# Side-chain substitutions in a minibinder against a C_GCAxxG_C_C family protein

The target was a C_GCAxxG_C_C family protein from Eubacteriales, possibly a single domain of it.

Target sequence: MNIDKVEKAVDYKHNGCNCCQAVLMAFEDELELSAEQLKTLGSGFGAGMGCMEATCGALIGANMILGMKNNTGTPTGPKSRQLLNDFKAACGATICKDLKGLGTGKVLCECDDCVRNAVRALLD

Starting binder, 89 residues: SEEYEEEEEEDERAENYLRMAESEMSELDELIEANKSEESIRNAAEEAIMIMEVIKEYIEEDMTSEAAQEVLEEIDERIAELEEFLESQ

Backbone model:
């Protein structure tokens, strides 16, 4: 039975993971790192690196997966740019505070949907 | 005019801030109700406090409306609840 990665990531987000950890854990079965290692790597990226000023943790997690899956020796950057552009088109921004509407009062994308859209952008 | 527009913008921001805080509390409550691990529950509580502290800073720096001050008081109460919860763990 195929597991829906999009909703698996949202389930992780609702079970103690931050947005970055959630995306990473949804792909644990496709990665060489253990669950503990993935949670450690993602631990500092929740809530815009703890101040809402940084890039959405879900997008960061998706970009880490791109890097881990790149075994070709070619640069990951072009795929990272495409990932970021696809996420931005779906969510409206890339920075945590902008997505949540801090300062503006207008939410662009709820956290669960940010997680969904990061996974969707990763999967194409 | 401008005073009405600024107050309406502050009220919209205050509602958003309260909703953000409520979302963090709801997420924590779900973990507790599902009897998840102590580590998961502690992590969620700490993240909730972190987000609420950021919200407080924005309110304290930028907002003076009565609605904003009511949200600030509610956030202070929630932070105190979370800190007491973490100390009891």
């Amino acid at each position: 039975m195929n597991i829906d990665k999009v909703e698996k990531a949202v389930d992780y987000k609702h079970n103690g993971c931050n947005c970055c950890q959630a995306v990473l854990m949804a792909f644990e079965d496709e990665l060489e790192l253990s669950a503990e290692q993935l949670k450690t790597l993602g631990s500092g990226f929740g809530a815009g690196m703890g101040c809402m000023e940084a890039t959405c943790g879900a997008l960061i997690g998706a970009n880490m997966i791109l890097g881990m899956k790149n075994n070709t020796g070619t640069p990951t950057g072009p795929k990272s740019r495409q990932l970021l552009n696809d996420f931005k088109a779906a969510c409206g921004a890339t920075i945590c505070k902008d997505l949540k509407g801090l300062g503006t009062g207008k939410v662009l994308c709820e956290c669960d949907d940010c997680v969904r859209n990061a996974v969707r952008a990763l999967l194409d | 005019s401008e005073e009405y527009e600024e107050e309406e913008e502050e009220d919209e921001r205050a509602e958003n801030y309260l909703r953000m805080a409520e979302s963090e509390m709801s997420e924590l409550d779900e973990l507790i109700e599902a009897n998840k691990s102590e580590e998961s529950i502690r992590n969620a509580a700490e993240e909730a406090i972190m987000i609420m502290e950021v919200i407080k800073e924005y309110i304290e720096e930028d907002m003076t409306s009565e609605a904003a001050q009511e949200v600030l008081e509610e956030i202070d109460e929630r932070i105190a609840e979370l800190e007491e919860f973490l100390e009891s763990q």

The target's site consisted mostly of glycine-rich loops and spanned Lys13 to Asn18, Gly46 to Glu53, and Lys97 to Glu110. The binder faced it with two helices and their connecting loop. All structures and outcomes here are predictions, with no measured affinities behind them. Each mutant was compared with its parent, the best design up to that point.

## N16Y

N16Y came out behind in the prediction. In the binder's first helix, Asn16 had hydrogen-bonded to the backbone of target Lys100 and rested against Gly105. The mutant could not be placed reliably, perhaps because the ring was too bulky.

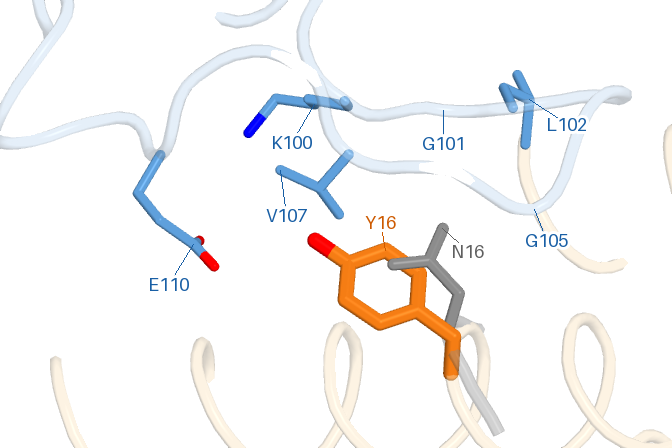
N16Y laid onto the parent's pose near target Lys100 and Gly105, with the old side chain gray, the new one orange and target residues blue. In every panel, a dashed line is a polar contact in that particular model; the discussion ignores those that don't recur across predictions.

## K36R and M50E

The calculation disfavored K36R with M50E and found no dependable pose. The binder's loop residue Lys36 had hydrogen-bonded to target Asn15, while its second-helix Met50 lay against target Gly50. Glutamate may have suited that uncharged contact poorly, but either substitution could have been responsible.

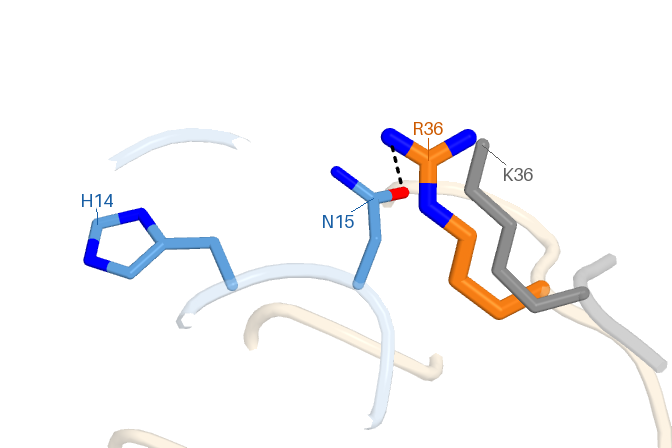
K36R beside target His14 and Asn15.

## E47N

E47N, in the second helix, came out ahead in the prediction and became the parent. Glutamate had grazed target Asn18, whereas asparagine grazed target Ala47, which binder Ile51 no longer packed against. These faint contacts did not explain the gain.

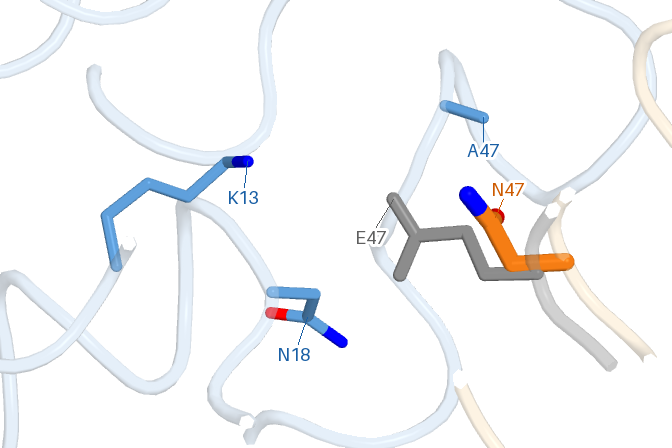
E47N with target Lys13, Asn18 and Ala47.

## M20D and E27R

Together, M20D and E27R were disfavored by the calculation. Binder Met20 had packed against target Met52 and Lys100; in a shifted pose, aspartate instead met target Leu102 and the Gly103 backbone. Arg27 lost the glutamate's salt bridge to target Lys13 and found no lasting partner. Both greasy packing and charge pairing had thus been disturbed.

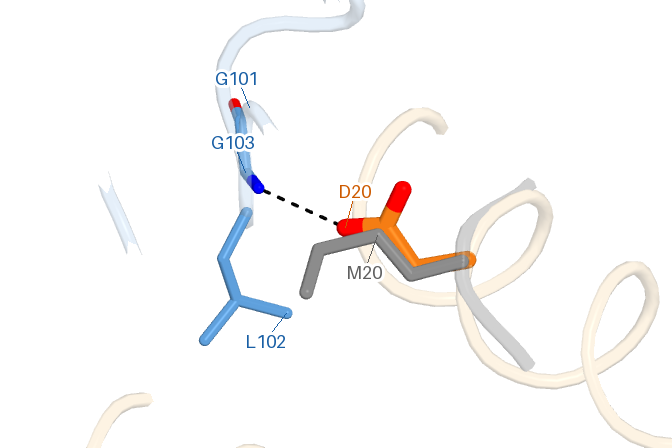
M20D near target Leu102 and Gly103, with the old binder laid onto the new pose.

## E9G, E27N and I51E

The calculation favored E9G, E27N and I51E, and all were carried forward. Position 9 had no stable target contact either way. Asn27 traded the salt bridge with target Lys13 for hydrogen bonds to target His14, including its backbone. Glu51 kept the isoleucine's packing on target Met52 and added a salt bridge to Lys100. Either polar pairing could have helped, although neither was tested alone.

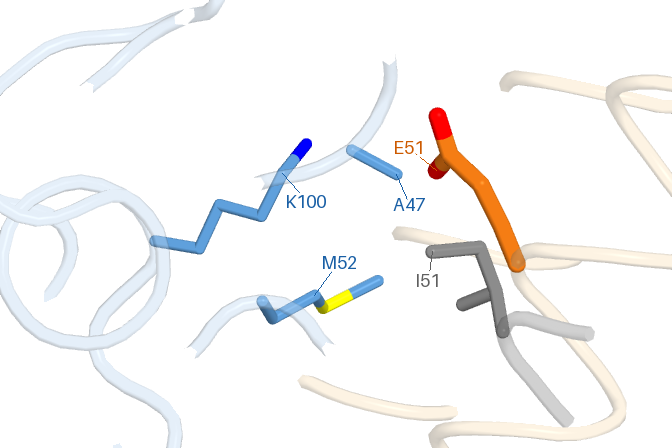
I51E with target Ala47, Met52 and Lys100.

## R13W and Y17F

R13W with Y17F fell far behind in the prediction. Binder Arg13 and Tyr17, both in the first helix, had hydrogen-bonded to the backbone of target Leu102. Tryptophan kept its bond but packed differently along the loop, while phenylalanine kept only its packing. Binder Asn16 also lost its hold on target Lys100 and Gly105, suggesting a wider disturbance.

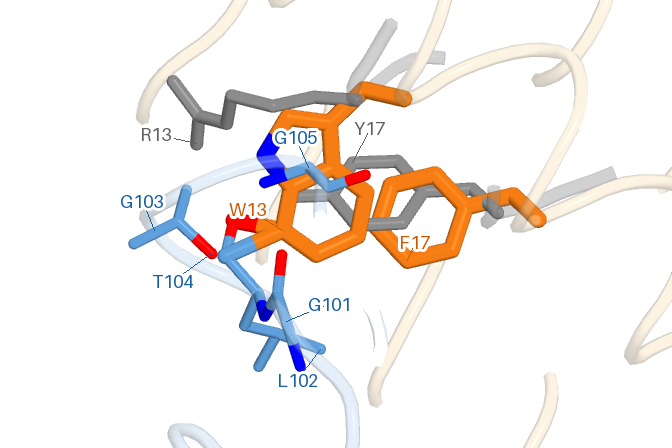
R13W and Y17F beside target Gly101 to Gly105.

## N16Y on the updated parent

This time N16Y was strongly disfavored by the calculation. Binder Asn16 now bonded to the backbones of target Lys100 and Gly101, and tyrosine retained only the former. Binder Arg13 and Tyr17 lost their bonds to target Leu102, as though the larger residue had moved its neighbors out of register.

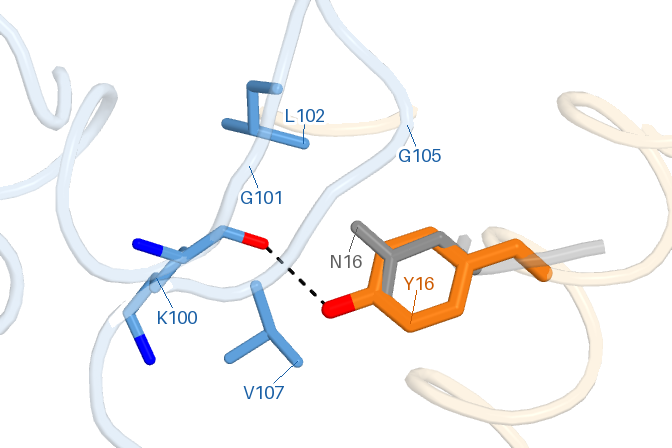
N16Y with target Lys100, Gly101 and Gly105.

## N16A, K36E and Y58L

The prediction put N16A, K36E and Y58L far behind, with no reliable placement. Alanine removed the amide that bonded to the target's backbone, glutamate reversed a charge near target Asn15, and leucine replaced a second-helix ring that had rested on target Leu102. Their effects could not be separated.

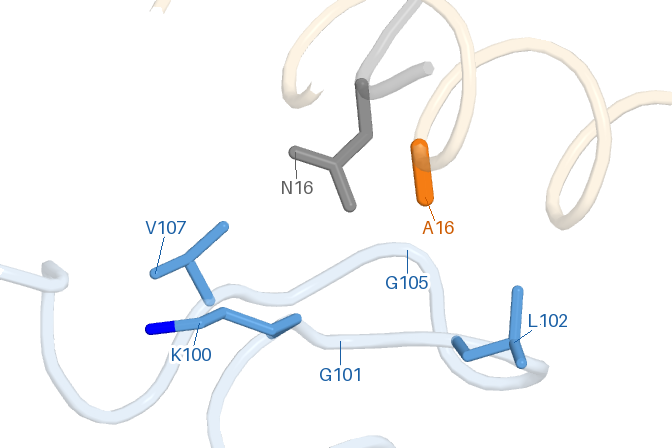
N16A near target Lys100, Gly101 and Gly105.

## L31M and S37P

L31M with S37P was favored by the calculation and became the parent. Methionine packed on target Asn15 as leucine had, and loop position 37 still had no lasting target contact. Binder Lys36 regained a hydrogen bond to target Asn15, while binder Ser40 lost its own. Proline may have stiffened the loop helpfully, but it was not tested separately.

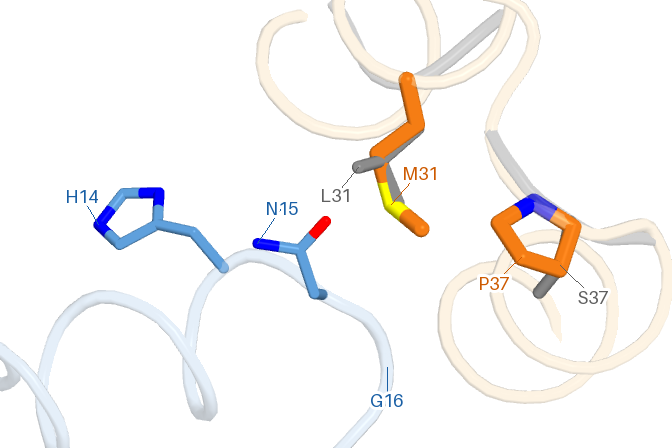
L31M and S37P with target His14, Asn15 and Gly16.

## R13G

R13G came out far behind in the prediction. Arginine had lain along target Gly103 and Thr104 while bonding to the Leu102 backbone. Glycine, which has no side chain and tends to weaken helices, kept none of these contacts.

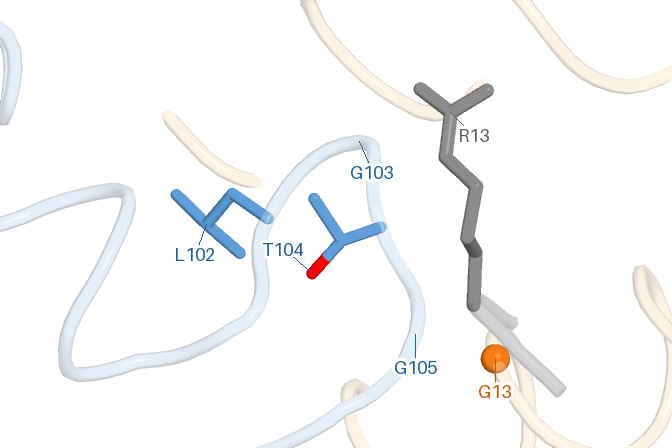
R13G beside target Leu102 to Gly105.

## R13Q

The calculation also strongly disfavored R13Q. Glutamine still packed on target Gly103 and Thr104, but its backbone partner became Gly103 instead of Leu102. Polarity alone seemed insufficient; arginine's reach or charge probably mattered.

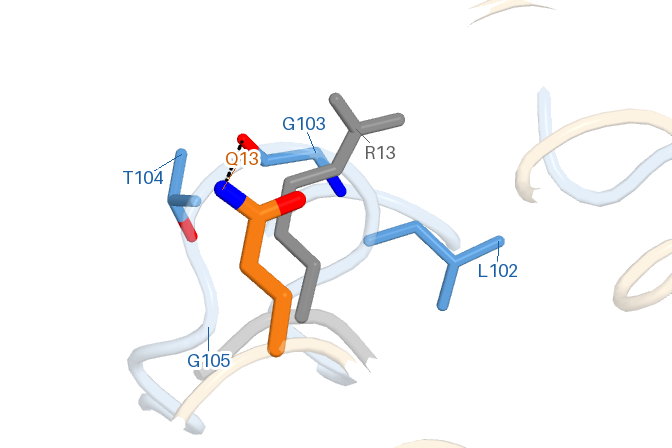
R13Q with target Leu102, Gly103 and Thr104.

## E10A, N16Y and Y58H

E10A, N16Y and Y58H together landed far behind in the prediction. Position 10 had no steady partner before or after. Binder His58 gained a bond to the backbone of target Gly103, but Tyr16 again lacked the bond to target Gly101. Given its earlier results, N16Y was the likeliest cause.

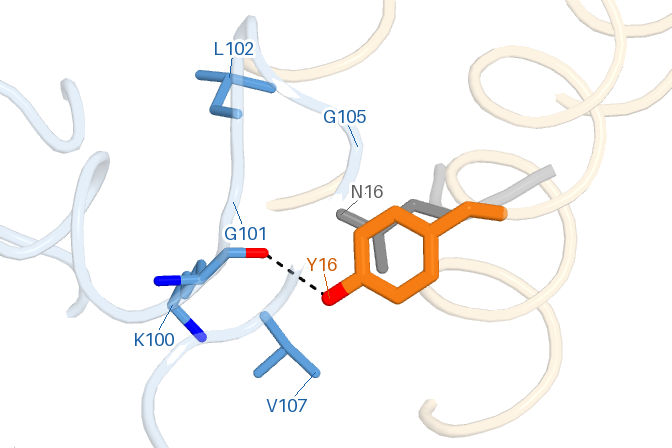
N16Y near target Lys100, Gly101 and Gly105.

## Y17F

Y17F came out about level in the prediction, and the parent was retained. Phenylalanine lost the hydrogen bond to target Leu102 but still packed against it, so the hydroxyl appeared dispensable. This pointed to tryptophan as the problem in the earlier R13W and Y17F mutant.

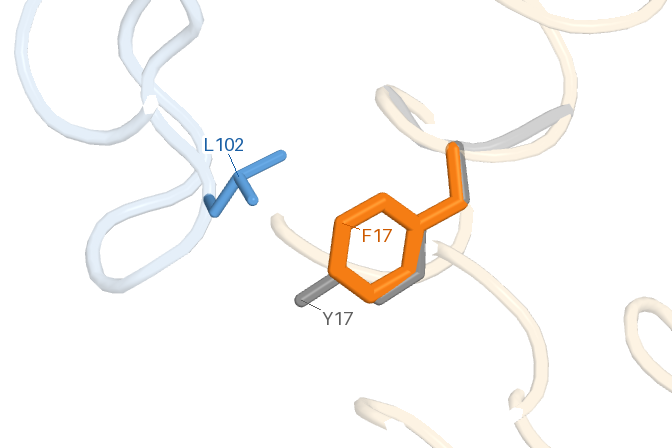
Y17F beside target Leu102.

## N16Y and Y58H

N16Y with Y58H was heavily disfavored by the calculation. Histidine preserved the packing on target Leu102, but the bond from binder position 16 to target Gly101 disappeared, as did binder Arg13's bond to Leu102. The pattern resembled N16Y alone, leaving histidine's effect uncertain.

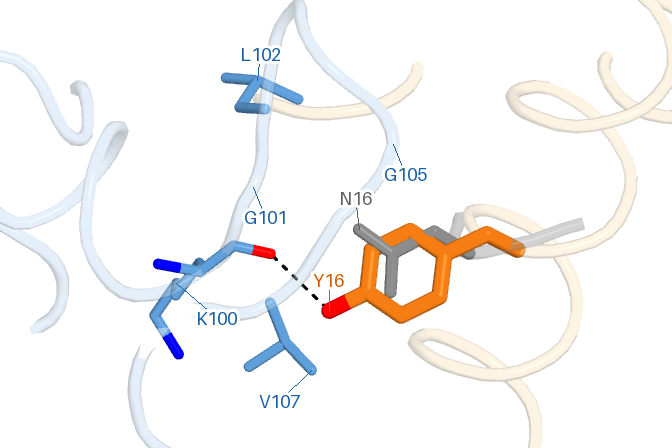
N16Y with target Lys100, Gly101 and Val107.

## R13A and E51A

The prediction placed R13A with E51A far behind. Binder Ala13 only brushed target Gly105, and Ala51 scarcely reached target Met52 and could not pair with Lys100. Binder Arg19 also lost its salt bridge to target Glu110. Because other Arg13 replacements had fared as poorly, the cost of E51A remained unclear.

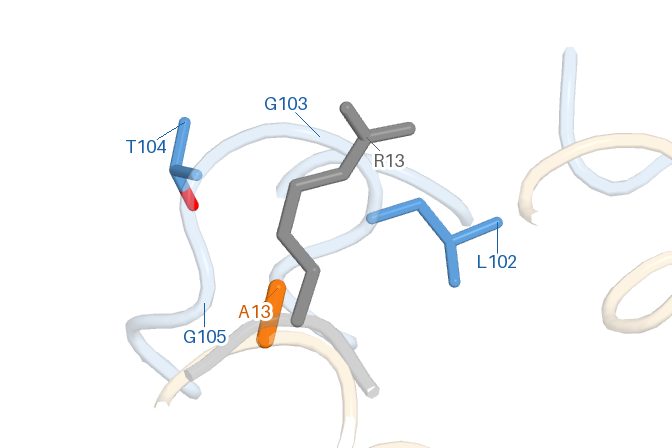
R13A beside target Leu102 to Gly105.

## A44L

A44L was strongly disfavored by the calculation. The second-helix alanine had just touched target Gly16, and leucine made no stable target contact. Binder Asn27 and Asn47 lost their backbone bonds to target His14 and Gly16, respectively, suggesting that the extra bulk disturbed the neighboring fit.

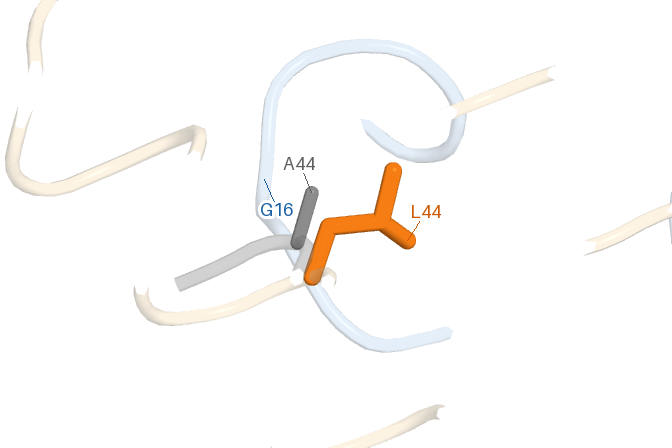
A44L near target Gly16.

## M31R and S40N

M31R with S40N came out far behind in the prediction and had no trustworthy pose. Binder Met31 had packed on target Asn15, and binder Ser40 had skimmed Asn15 and Gly16. Added charge or crowding might have been responsible.

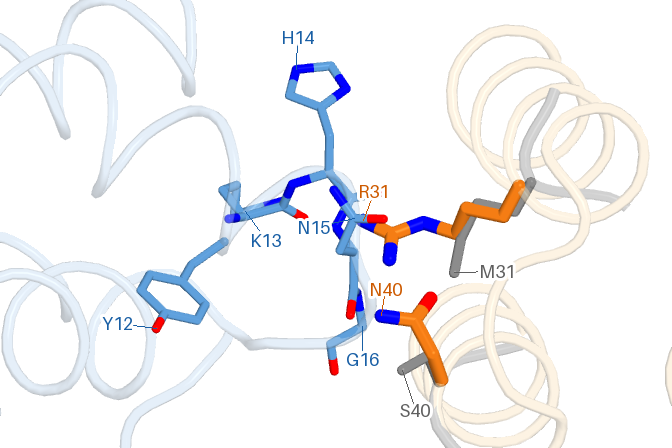
M31R and S40N laid onto the parent's pose near target Tyr12 to Gly16.

## K36L

The calculation disfavored K36L. Leucine still packed on target Asn15 but could not replace lysine's hydrogen bond. Binder Asn27 and Asn47 also lost their backbone partners, so the lysine may have steadied this end of the interface.

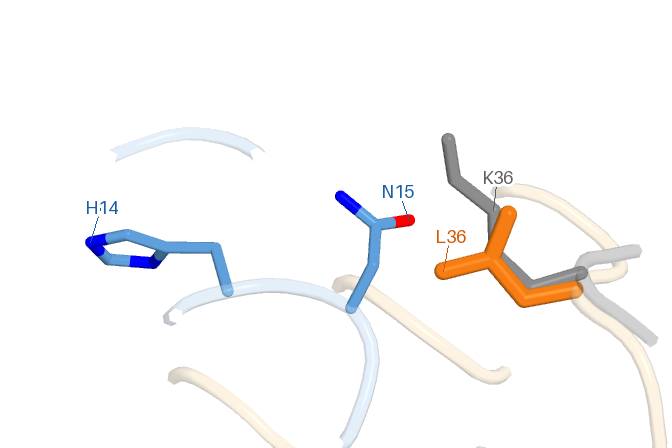
K36L beside target His14 and Asn15.

## N16Q

N16Q finished far behind in the prediction. Glutamine, only a methylene longer than asparagine, gave up the bonds to target Lys100 and Gly101 and packed on Val107 instead. The position apparently required the right length as well as an amide.

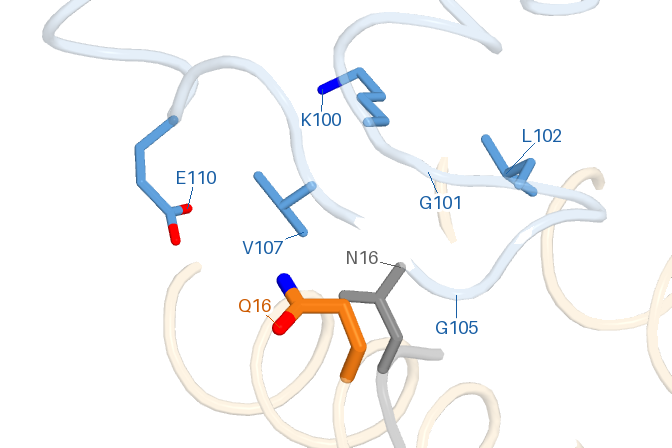
N16Q with target Lys100, Gly101 and Val107.

## What the predictions favored at this site

The best design combined E9G, E27N, L31M, S37P, E47N and I51E. It came out far ahead of the start in the prediction, with a confidently modelled interface.

Final sequence: SEEYEEEEGEDERAENYLRMAESEMSNLDEMIEANKPEESIRNAAENAIMEMEVIKEYIEEDMTSEAAQEVLEEIDERIAELEEFLESQ

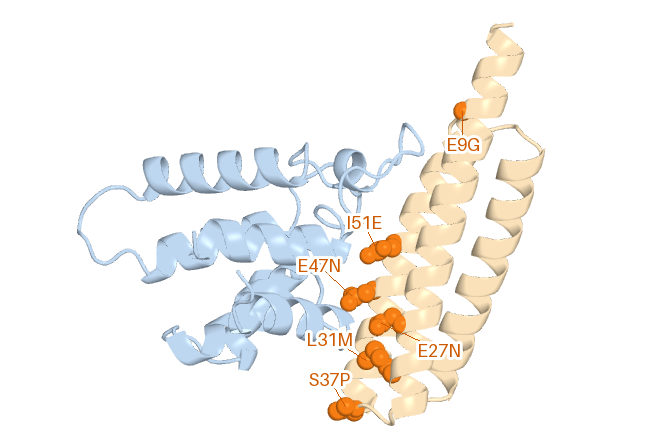
The final complex, with the target pale blue, the binder pale orange and side chains that differ from the start as orange spheres.

Against the target's Lys100 to Gly105 stretch, the predictions favored a long arginine at binder position 13 and a short asparagine at 16, both bonding to exposed backbone. Either aromatic ring tested served at 17. Binder Met20, Val54 and Tyr58 supplied hydrophobic packing around target Met52 and Leu102, while binder Glu51 and Arg19 paired with target Lys100 and Glu110, although none was tested alone.

Around target His14 to Gly16, the favored arrangement had binder asparagines at 27 and 47, methionine at 31, a hydrogen-bonding lysine at 36 and a small residue at 44. The clearest changes to avoid were replacing binder Arg13 or Asn16, even conservatively, adding bulk at 44, and making position 36 purely hydrophobic.